A loop glutamate stood out in this site, where it met both aromatic and positively charged side chains of the starting minibinder. It belonged to the target, a NUDIX hydrolase domain-like protein from Sordariaceae.

Target sequence: MALHHFGVPLETYLMTNPTIKGVIVSAVVLHQGRILLIQRAATDGFPNLWETPGGGVDLGDETLSHALARELLEETGLVLKHVIGLLDQPEFEGASGEGRYRKLTFLVFVEDEDGLQSHPQVVLNPIEHQDFMWASEDDLRIGFCGEREIKLAYPRQRETLFAAFRAGTKTPGRMHGDNGTHKAT

Starting binder: MAGLSPEDRELVYFARKAARKARIFPGPEPITPAFRERLREGMFRTLARRFGPERARQAVEDAWR

A model of the two together, with the target as the first chain:
């Protein structure tokens, strides 16, 4: 599966995928063996459910990858660094008359400016999300992160998150720094 | 959104985003008219609290058309 297929505008993508009317992108942010989940606001249509950052691709987005980076930044304050791979691409029907949509879920790494051992700072917009967690694979298996239950928003999302952990263990050798600089932190 | 203040841009943005969710929100249940109205009312209350009820009502009405 070639990632360059997602470096295209929405219109181009839809022309080559004529059975769908639109695309939702989502990011599984993997950091230090944990993934980022964010919790939908209590006023949402499906309130309090946990999900990965993401949203619809707009006609104004330069590419699908740009839409992914935009949604990640908007919802979490995190800056996309690398797209590692596509985890799944299920299709679903929108409301009556909206047609068919494809959800693309990517495994990603984000910028970690200080190289800290703690997770990067997440900044939510409370209009859309009320909480976040960095969940381990064991947390996902148990269904709890501490005392917080992990009720997921999307039907196949649990299987997708386990796939992220498996793919994460197969990404050895960390990216070379762009400059190859040795870090002393 | 050109010409809008940053605050007005945020208001309109989230009203439109919520309206889009009401059409294409993949979740554990089907999207029904009752669900869409619940989402509309919840978003109005959230936006009214932050931006005032008059502007929130208008933005939500515009987005939900």
């Amino acid at each position: 599966m070639a990632l360059h297929h997602f470096g295209v505008p929405l219109e181009t993508y839809l022309m080559t995928n004529p059975t769908i009317k639109g695309v939702i992108v989502s990011a599984v942010v993997l950091h230090q063996g944990r993934i980022l989940l964010i919790q939908r606001a209590a006023t949402d249509g499906f309130p309090n459910l946990w999900e990965t950052p993401g949203g619809g691709v707009d006609l104004g987005d330069e590419t699908l990858s740009h839409a992914l980076a935009r949604e990640l930044l908007e919802e979490t304050g995190l800056v996309l660094k690398h797209v590692i791979g596509l985890l799944d691409q299920p299709e679903f029907e929108g409301a009556s008359g909206e047609g068919r949509y494809r959800k693309l879920t990517f495994l990603v790494f984000v910028e970690d400016e200080d190289g800290l051992q703690s997770h990067p700072q997440v900044v939510l917009n409370p209009i859309e999300h009320q909480d976040f967690m960095w969940a381990s694979e064991d947390d996902l298996r148990i269904g709890f992160c501490g005392e917080r239950e992990i009720k997921l928003a999307y039907p196949r999302q649990r299987e997708t998150l386990f796939a992220a952990f498996r793919a994460g263990t197969k990404t050895p050798g960390r990216m070379h720094g762009d400059n190859g600089t040795h870090k002393a932190t | 959104m050109a010409g809008l203040s940053p605050e007005d841009r945020e208001l309109v943005y989230f009203a439109r985003k919520a309206a889009r969710k009401a059409r294409i929100f993949p979740g554990p249940e089907p999207i029904t008219p009752a669900f869409r109205e619940r989402l509309r009312e919840g978003m109005f209350r959230t936006l009214a609290r932050r931006f005032g009820p008059e502007r929130a009502r208008q933005a939500v009405e515009d987005a939900w058309r």

All structures and effects on binding were computed with a model, and none was measured.

The binder's first helix faced that glutamate, Glu128, and its acidic neighbours. A loop then passed the target's Phe46 and led into a second helix beside the target's Ile127.

## Variant 1: positions 23 and 24

With arginine 23 changed to histidine and isoleucine 24 to valine, predicted binding went down. Near the end of the first helix, histidine kept the backbone hydrogen bond to target Ala95 but traded a salt bridge with target Glu98 for a hydrogen bond. Valine kept isoleucine's partners, so the lost charge pair was a plausible cause.

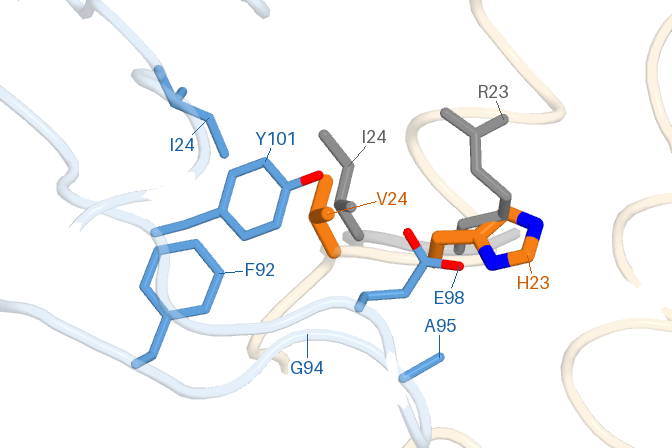
Arginine 23 to histidine and isoleucine 24 to valine, old side chains gray and new orange, with target residues including Glu98 and Tyr101 in blue. In every panel, a dashed line is a polar contact in that particular model; only those that persist from model to model count as bonds in the text.

## Variant 2: positions 26 and 31

Given proline 26 to glycine and isoleucine 31 to tyrosine, the binder was expected to bind far better. In the loop, Tyr31 reached target Ser96 as well as Ala95. Glycine gave up proline's contacts with target Ile24, Phe92 and Tyr154, and binder Phe25 took them over, perhaps helped by a more flexible backbone. This became the working design.

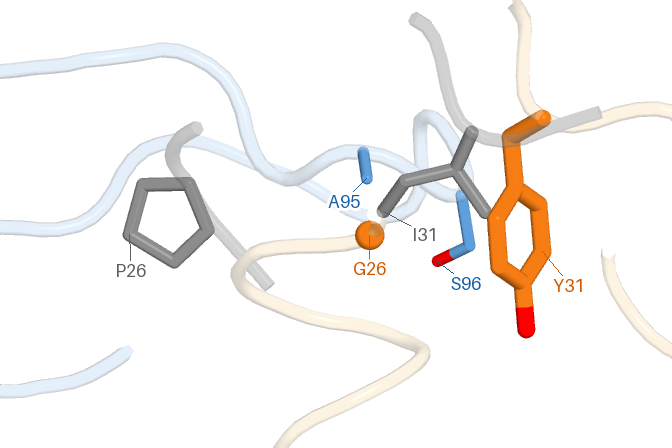
Proline 26 to glycine and isoleucine 31 to tyrosine near target Ala95 and Ser96, with the old binder laid onto the new pose.

## Variant 3: positions 47 and 51

The second helix received leucine 47 to proline and phenylalanine 51 to methionine. The predicted outcome was a steep decline. Both original residues had rested against target Ile127, and the variant could not be placed reliably. Proline may have disrupted the helix.

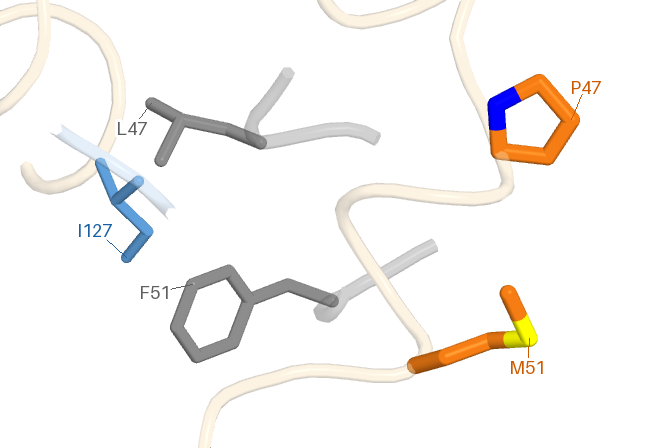
Leucine 47 to proline and phenylalanine 51 to methionine beside target Ile127, with the variant laid onto the earlier pose.

## Variant 4: positions 28 and 46

Proline 28 to serine with threonine 46 to tyrosine gave a much poorer predicted binder. Pro28 had touched target Phe46, while Thr46 had hydrogen-bonded to target Thr43. No dependable pose emerged, leaving a loosened loop or a crowding tyrosine as conjectures.

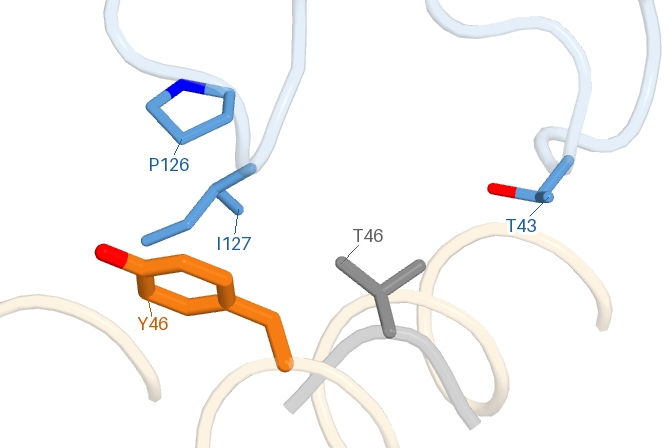
Threonine 46 to tyrosine near target Thr43, Pro126 and Ile127.

## Variant 5: positions 25 and 27

The computed verdict on phenylalanine 25 to glutamate with glycine 27 to glutamine was much worse binding. Glu25 paired with target Arg40 but lacked the ring's contacts with Ile24 and Phe92, and Gln27 leaned on target Phe46. Binder Lys21 also lost its salt bridge to target Glu128, suggesting a disturbance beyond the substituted positions.

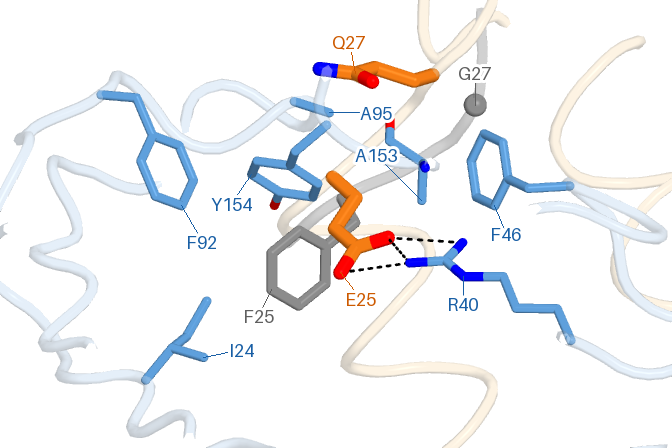
Phenylalanine 25 to glutamate and glycine 27 to glutamine near target Arg40, Phe46 and Tyr154.

## Variant 6: positions 13, 23 and 26

With tyrosine 13 changed to lysine, arginine 23 to valine and glycine 26 to serine, predicted binding fell sharply. Tyr13 had hydrogen-bonded to target Arg70 and Glu74, and Arg23 had paired with target Glu98. Valine could not supply that charge, but the pose was too uncertain to assign a cause.

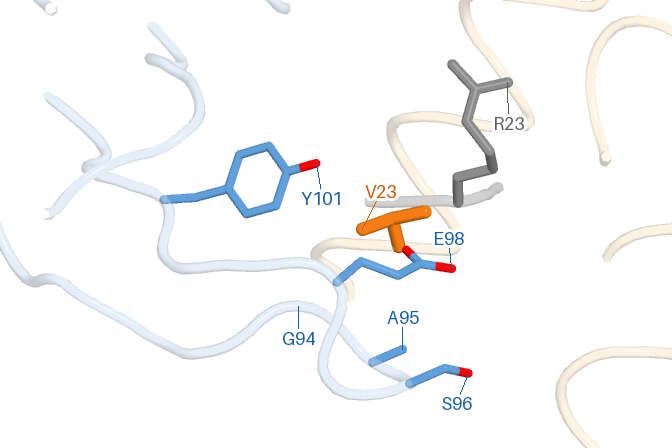
Arginine 23 to valine near target Ala95, Ser96 and Glu98.

## Variant 7: positions 20, 23 and 25

Given arginine 20 to methionine, arginine 23 to tyrosine and phenylalanine 25 to tyrosine, the binder was expected to bind far worse. The arginines had formed salt bridges with target Asp58 and Glu98, and Phe25 had occupied a hydrophobic patch. Losing positive charge probably hurt, though no trustworthy complex was available to show how.

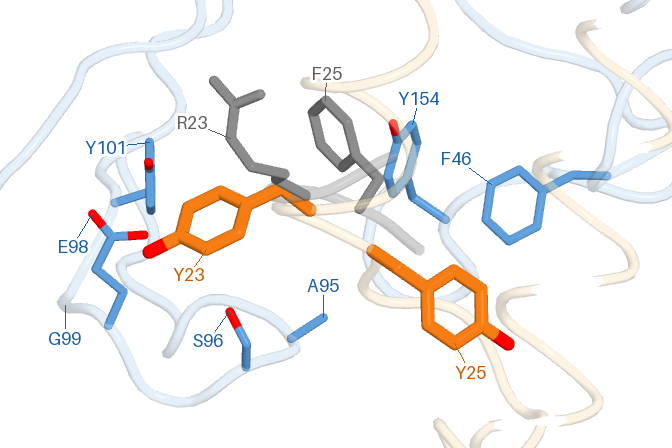
Arginine 23 to tyrosine and phenylalanine 25 to tyrosine near target Glu98, Tyr101 and Tyr154.

## Variant 8: positions 14, 25 and 27

The substitutions were phenylalanine 14 to tyrosine, phenylalanine 25 to methionine and glycine 27 to proline. The modelled result was a large decline. Tyr14 hydrogen-bonded to target Asn125 but left Glu74, Met25 retained only target Tyr154, and Pro27 met target Phe46. As in variant 5, which also altered positions 25 and 27, binder Lys21 parted from target Glu128.

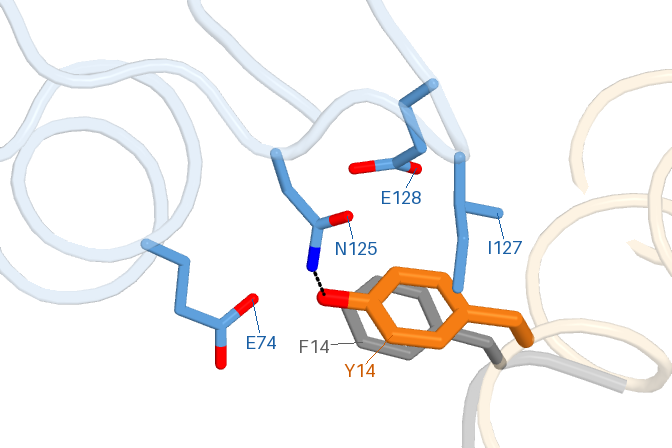
Phenylalanine 14 to tyrosine among target Glu74, Asn125, Ile127 and Glu128.

## Variant 9: positions 23 and 26

Arginine 23 to valine with glycine 26 to histidine made a far weaker predicted binder. Valine touched target Glu98 without pairing with its charge, while histidine reached target Phe92 and the Glu93 backbone. The binder shifted, and its Ile24 lost a backbone hydrogen bond to target Ala95. The new contacts apparently did not compensate.

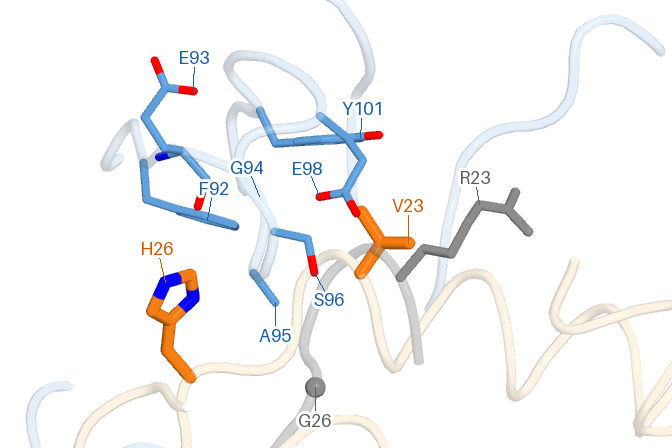
Arginine 23 to valine and glycine 26 to histidine near target Phe92, Glu93 and Glu98.

## Variant 10: positions 25 and 35

For phenylalanine 25 to glutamate with phenylalanine 35 to threonine, the computed verdict was improved binding. Glu25 lay against target Ile24 and Tyr154 and formed a salt bridge with Lys103. On the second helix, Thr35 touched target Phe46, whereas its predecessor had lacked a steady partner.

The same glutamate had paired with target Arg40 in variant 5, so its value seemed to depend on the accompanying substitution. Both changes entered the working design.

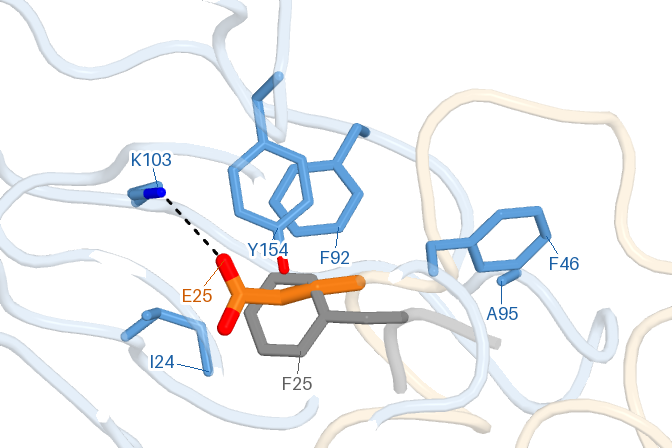
Phenylalanine 25 to glutamate near target Ile24, Lys103 and Tyr154.

## Variant 11: positions 13, 14 and 20

When tyrosine 13 went to asparagine, phenylalanine 14 to tyrosine and arginine 20 to tyrosine, predicted binding dropped steeply. The shorter Asn13 lost the hydrogen bond to target Glu74, and Tyr20 rested on target Gly56 in place of the salt bridge to Asp58. These losses probably outweighed Tyr14's new hydrogen bond to target Asn125.

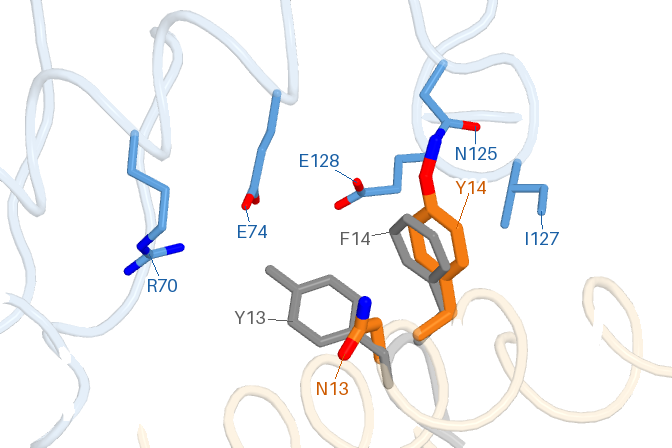
Tyrosine 13 to asparagine and phenylalanine 14 to tyrosine near target Glu74 and Asn125.

## Variant 12: positions 23 and 29

Given arginine 23 to glutamate and glutamate 29 to lysine, the binder was expected to bind worse. Glu23 hydrogen-bonded to target Ala95 and Ser96 but forfeited the Glu98 salt bridge, and Lys29 moved from target Phe46 to Phe92. Matching charge may have mattered more than added hydrogen bonding.

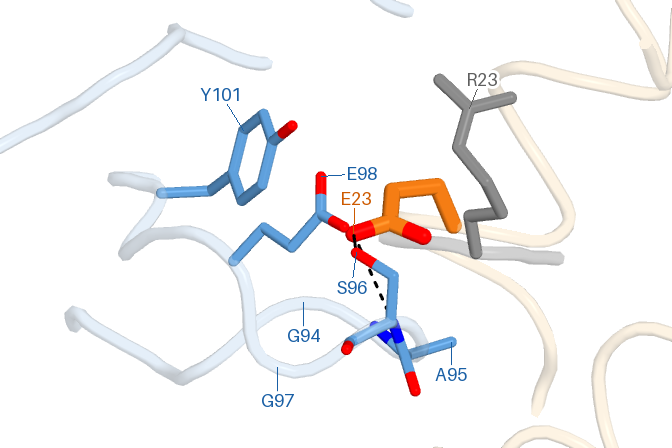
Arginine 23 to glutamate near target Ala95, Ser96 and Glu98.

## Variant 13: positions 14, 18 and 22

The first helix received phenylalanine 14 to arginine, alanine 18 to valine and alanine 22 to asparagine. The predicted outcome was an improvement. Arg14 preserved packing against target Ile127 and Glu128, adding a salt bridge to Glu128 and a hydrogen bond to the Glu74 backbone.

Where the alanines had made little contact, Val18 reached target Asp44 and Glu128, and Asn22 hydrogen-bonded to target Asp44 and touched Phe46. A cation, a larger aliphatic group and a hydrogen-bond donor plausibly all suited this acidic surface, though none was tested alone. All three joined the working design.

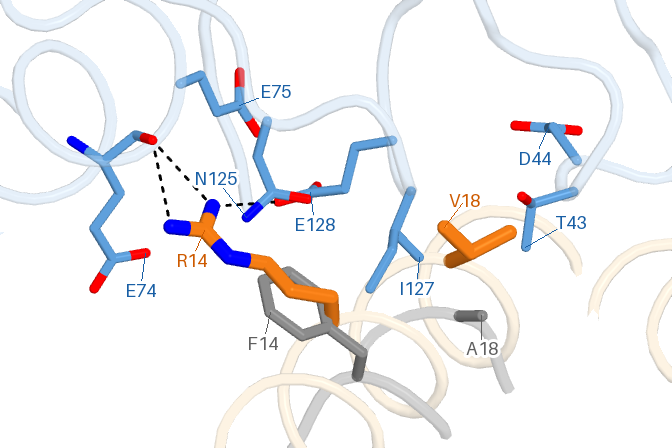
Phenylalanine 14 to arginine and alanine 18 to valine near target Asp44, Glu74 and Glu128.

## Variant 14: positions 14 and 25

Arginine 14 to histidine with glutamate 25 to phenylalanine yielded a much poorer modelled binder. Histidine, shorter and mostly neutral, held only target Ile127. Phe25 regained target Phe92 but could not pair with Lys103. Each substitution removed a salt bridge, so either could have been responsible.

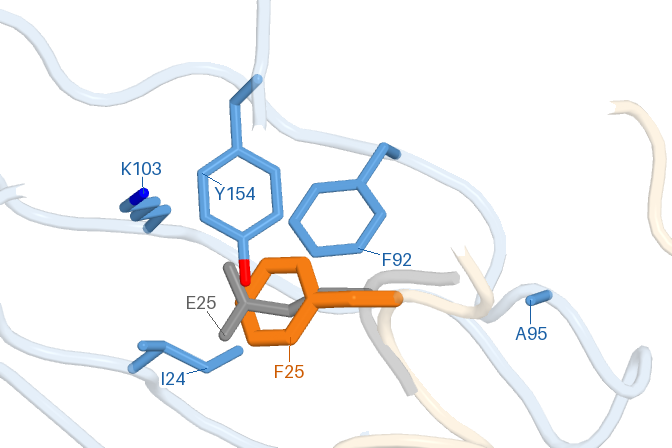
Glutamate 25 to phenylalanine near target Phe92, Lys103 and Tyr154.

## Variant 15: positions 28 and 46

The computed verdict on proline 28 to aspartate with threonine 46 to serine was weaker binding. Asp28 left target Phe46 for Leu49 and a salt bridge with Lys151. Ser46, lacking threonine's methyl group, lost hold of target Ala42 and only grazed Thr43. The new charge pair seemingly did not repay the lost packing.

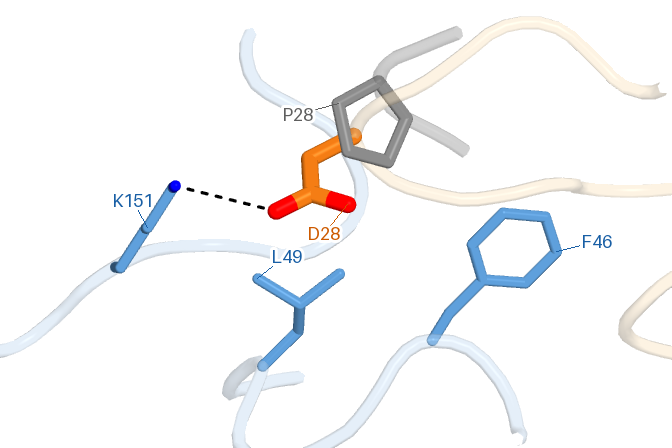
Proline 28 to aspartate near target Phe46, Leu49 and Lys151.

## Variant 16: positions 22 and 35

With asparagine 22 changed to threonine and threonine 35 to arginine, predicted binding went far down. Both new residues hydrogen-bonded to the target's Gly45 backbone and touched its Phe46, while binder Glu29 and Leu39 lost that ring. The contacts did not readily explain so large a fall.

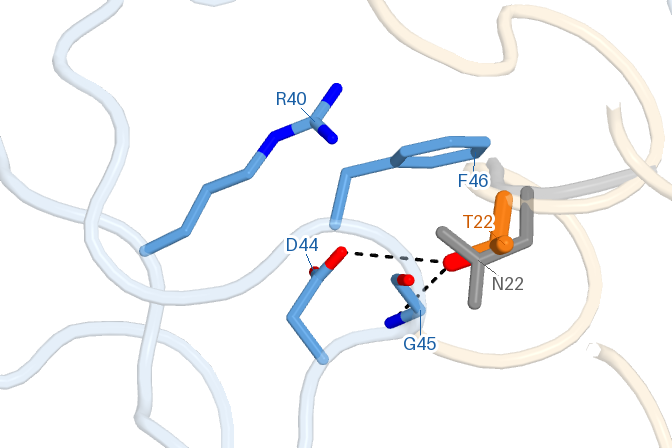
Asparagine 22 to threonine near target Asp44, Gly45 and Phe46.

## What the predictions favored

The best design was variant 13, predicted to bind far better than the start. It carried Arg14, Val18, Asn22, Glu25, Gly26, Tyr31 and Thr35.

Final binder: MAGLSPEDRELVYRARKVARKNRIEGGPEPYTPATRERLREGMFRTLARRFGPERARQAVEDAWR

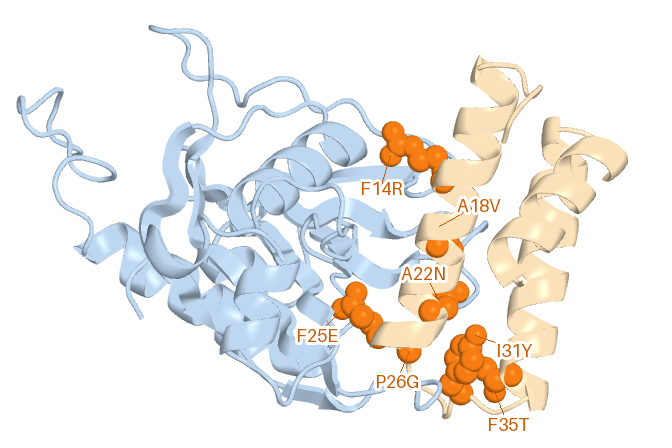
The whole final complex, target pale blue and binder pale orange, with side chains that differ from the start as orange spheres.

The predictions favored a positively charged face on the first helix. Binder Arg14 and Lys17 engaged the target's glutamates around Glu128, Arg20 paired with target Asp58, Lys21 with target Asp44 and Glu51, and Arg23 with target Glu98. Hydrogen-bonding side chains at binder positions 13 and 22 and a compact hydrophobic one at 18 completed this face. At the helix end, the preferred design set binder Ile24 against target Phe92 and Tyr101, and an acid at 25 against target Lys103.

Further along the binder, the predictions favored glycines at 26 and 27, proline at 28 against target Phe46, tyrosine at 31 along target Ala95 and Ser96, and an intact second helix presenting Thr46, Leu47 and Phe51. They disfavored variants that replaced the arginines at 14, 20 or 23, enlarged the loop glycines or put proline within the second helix. Because substitutions always came in groups, each single-position preference remained an inference.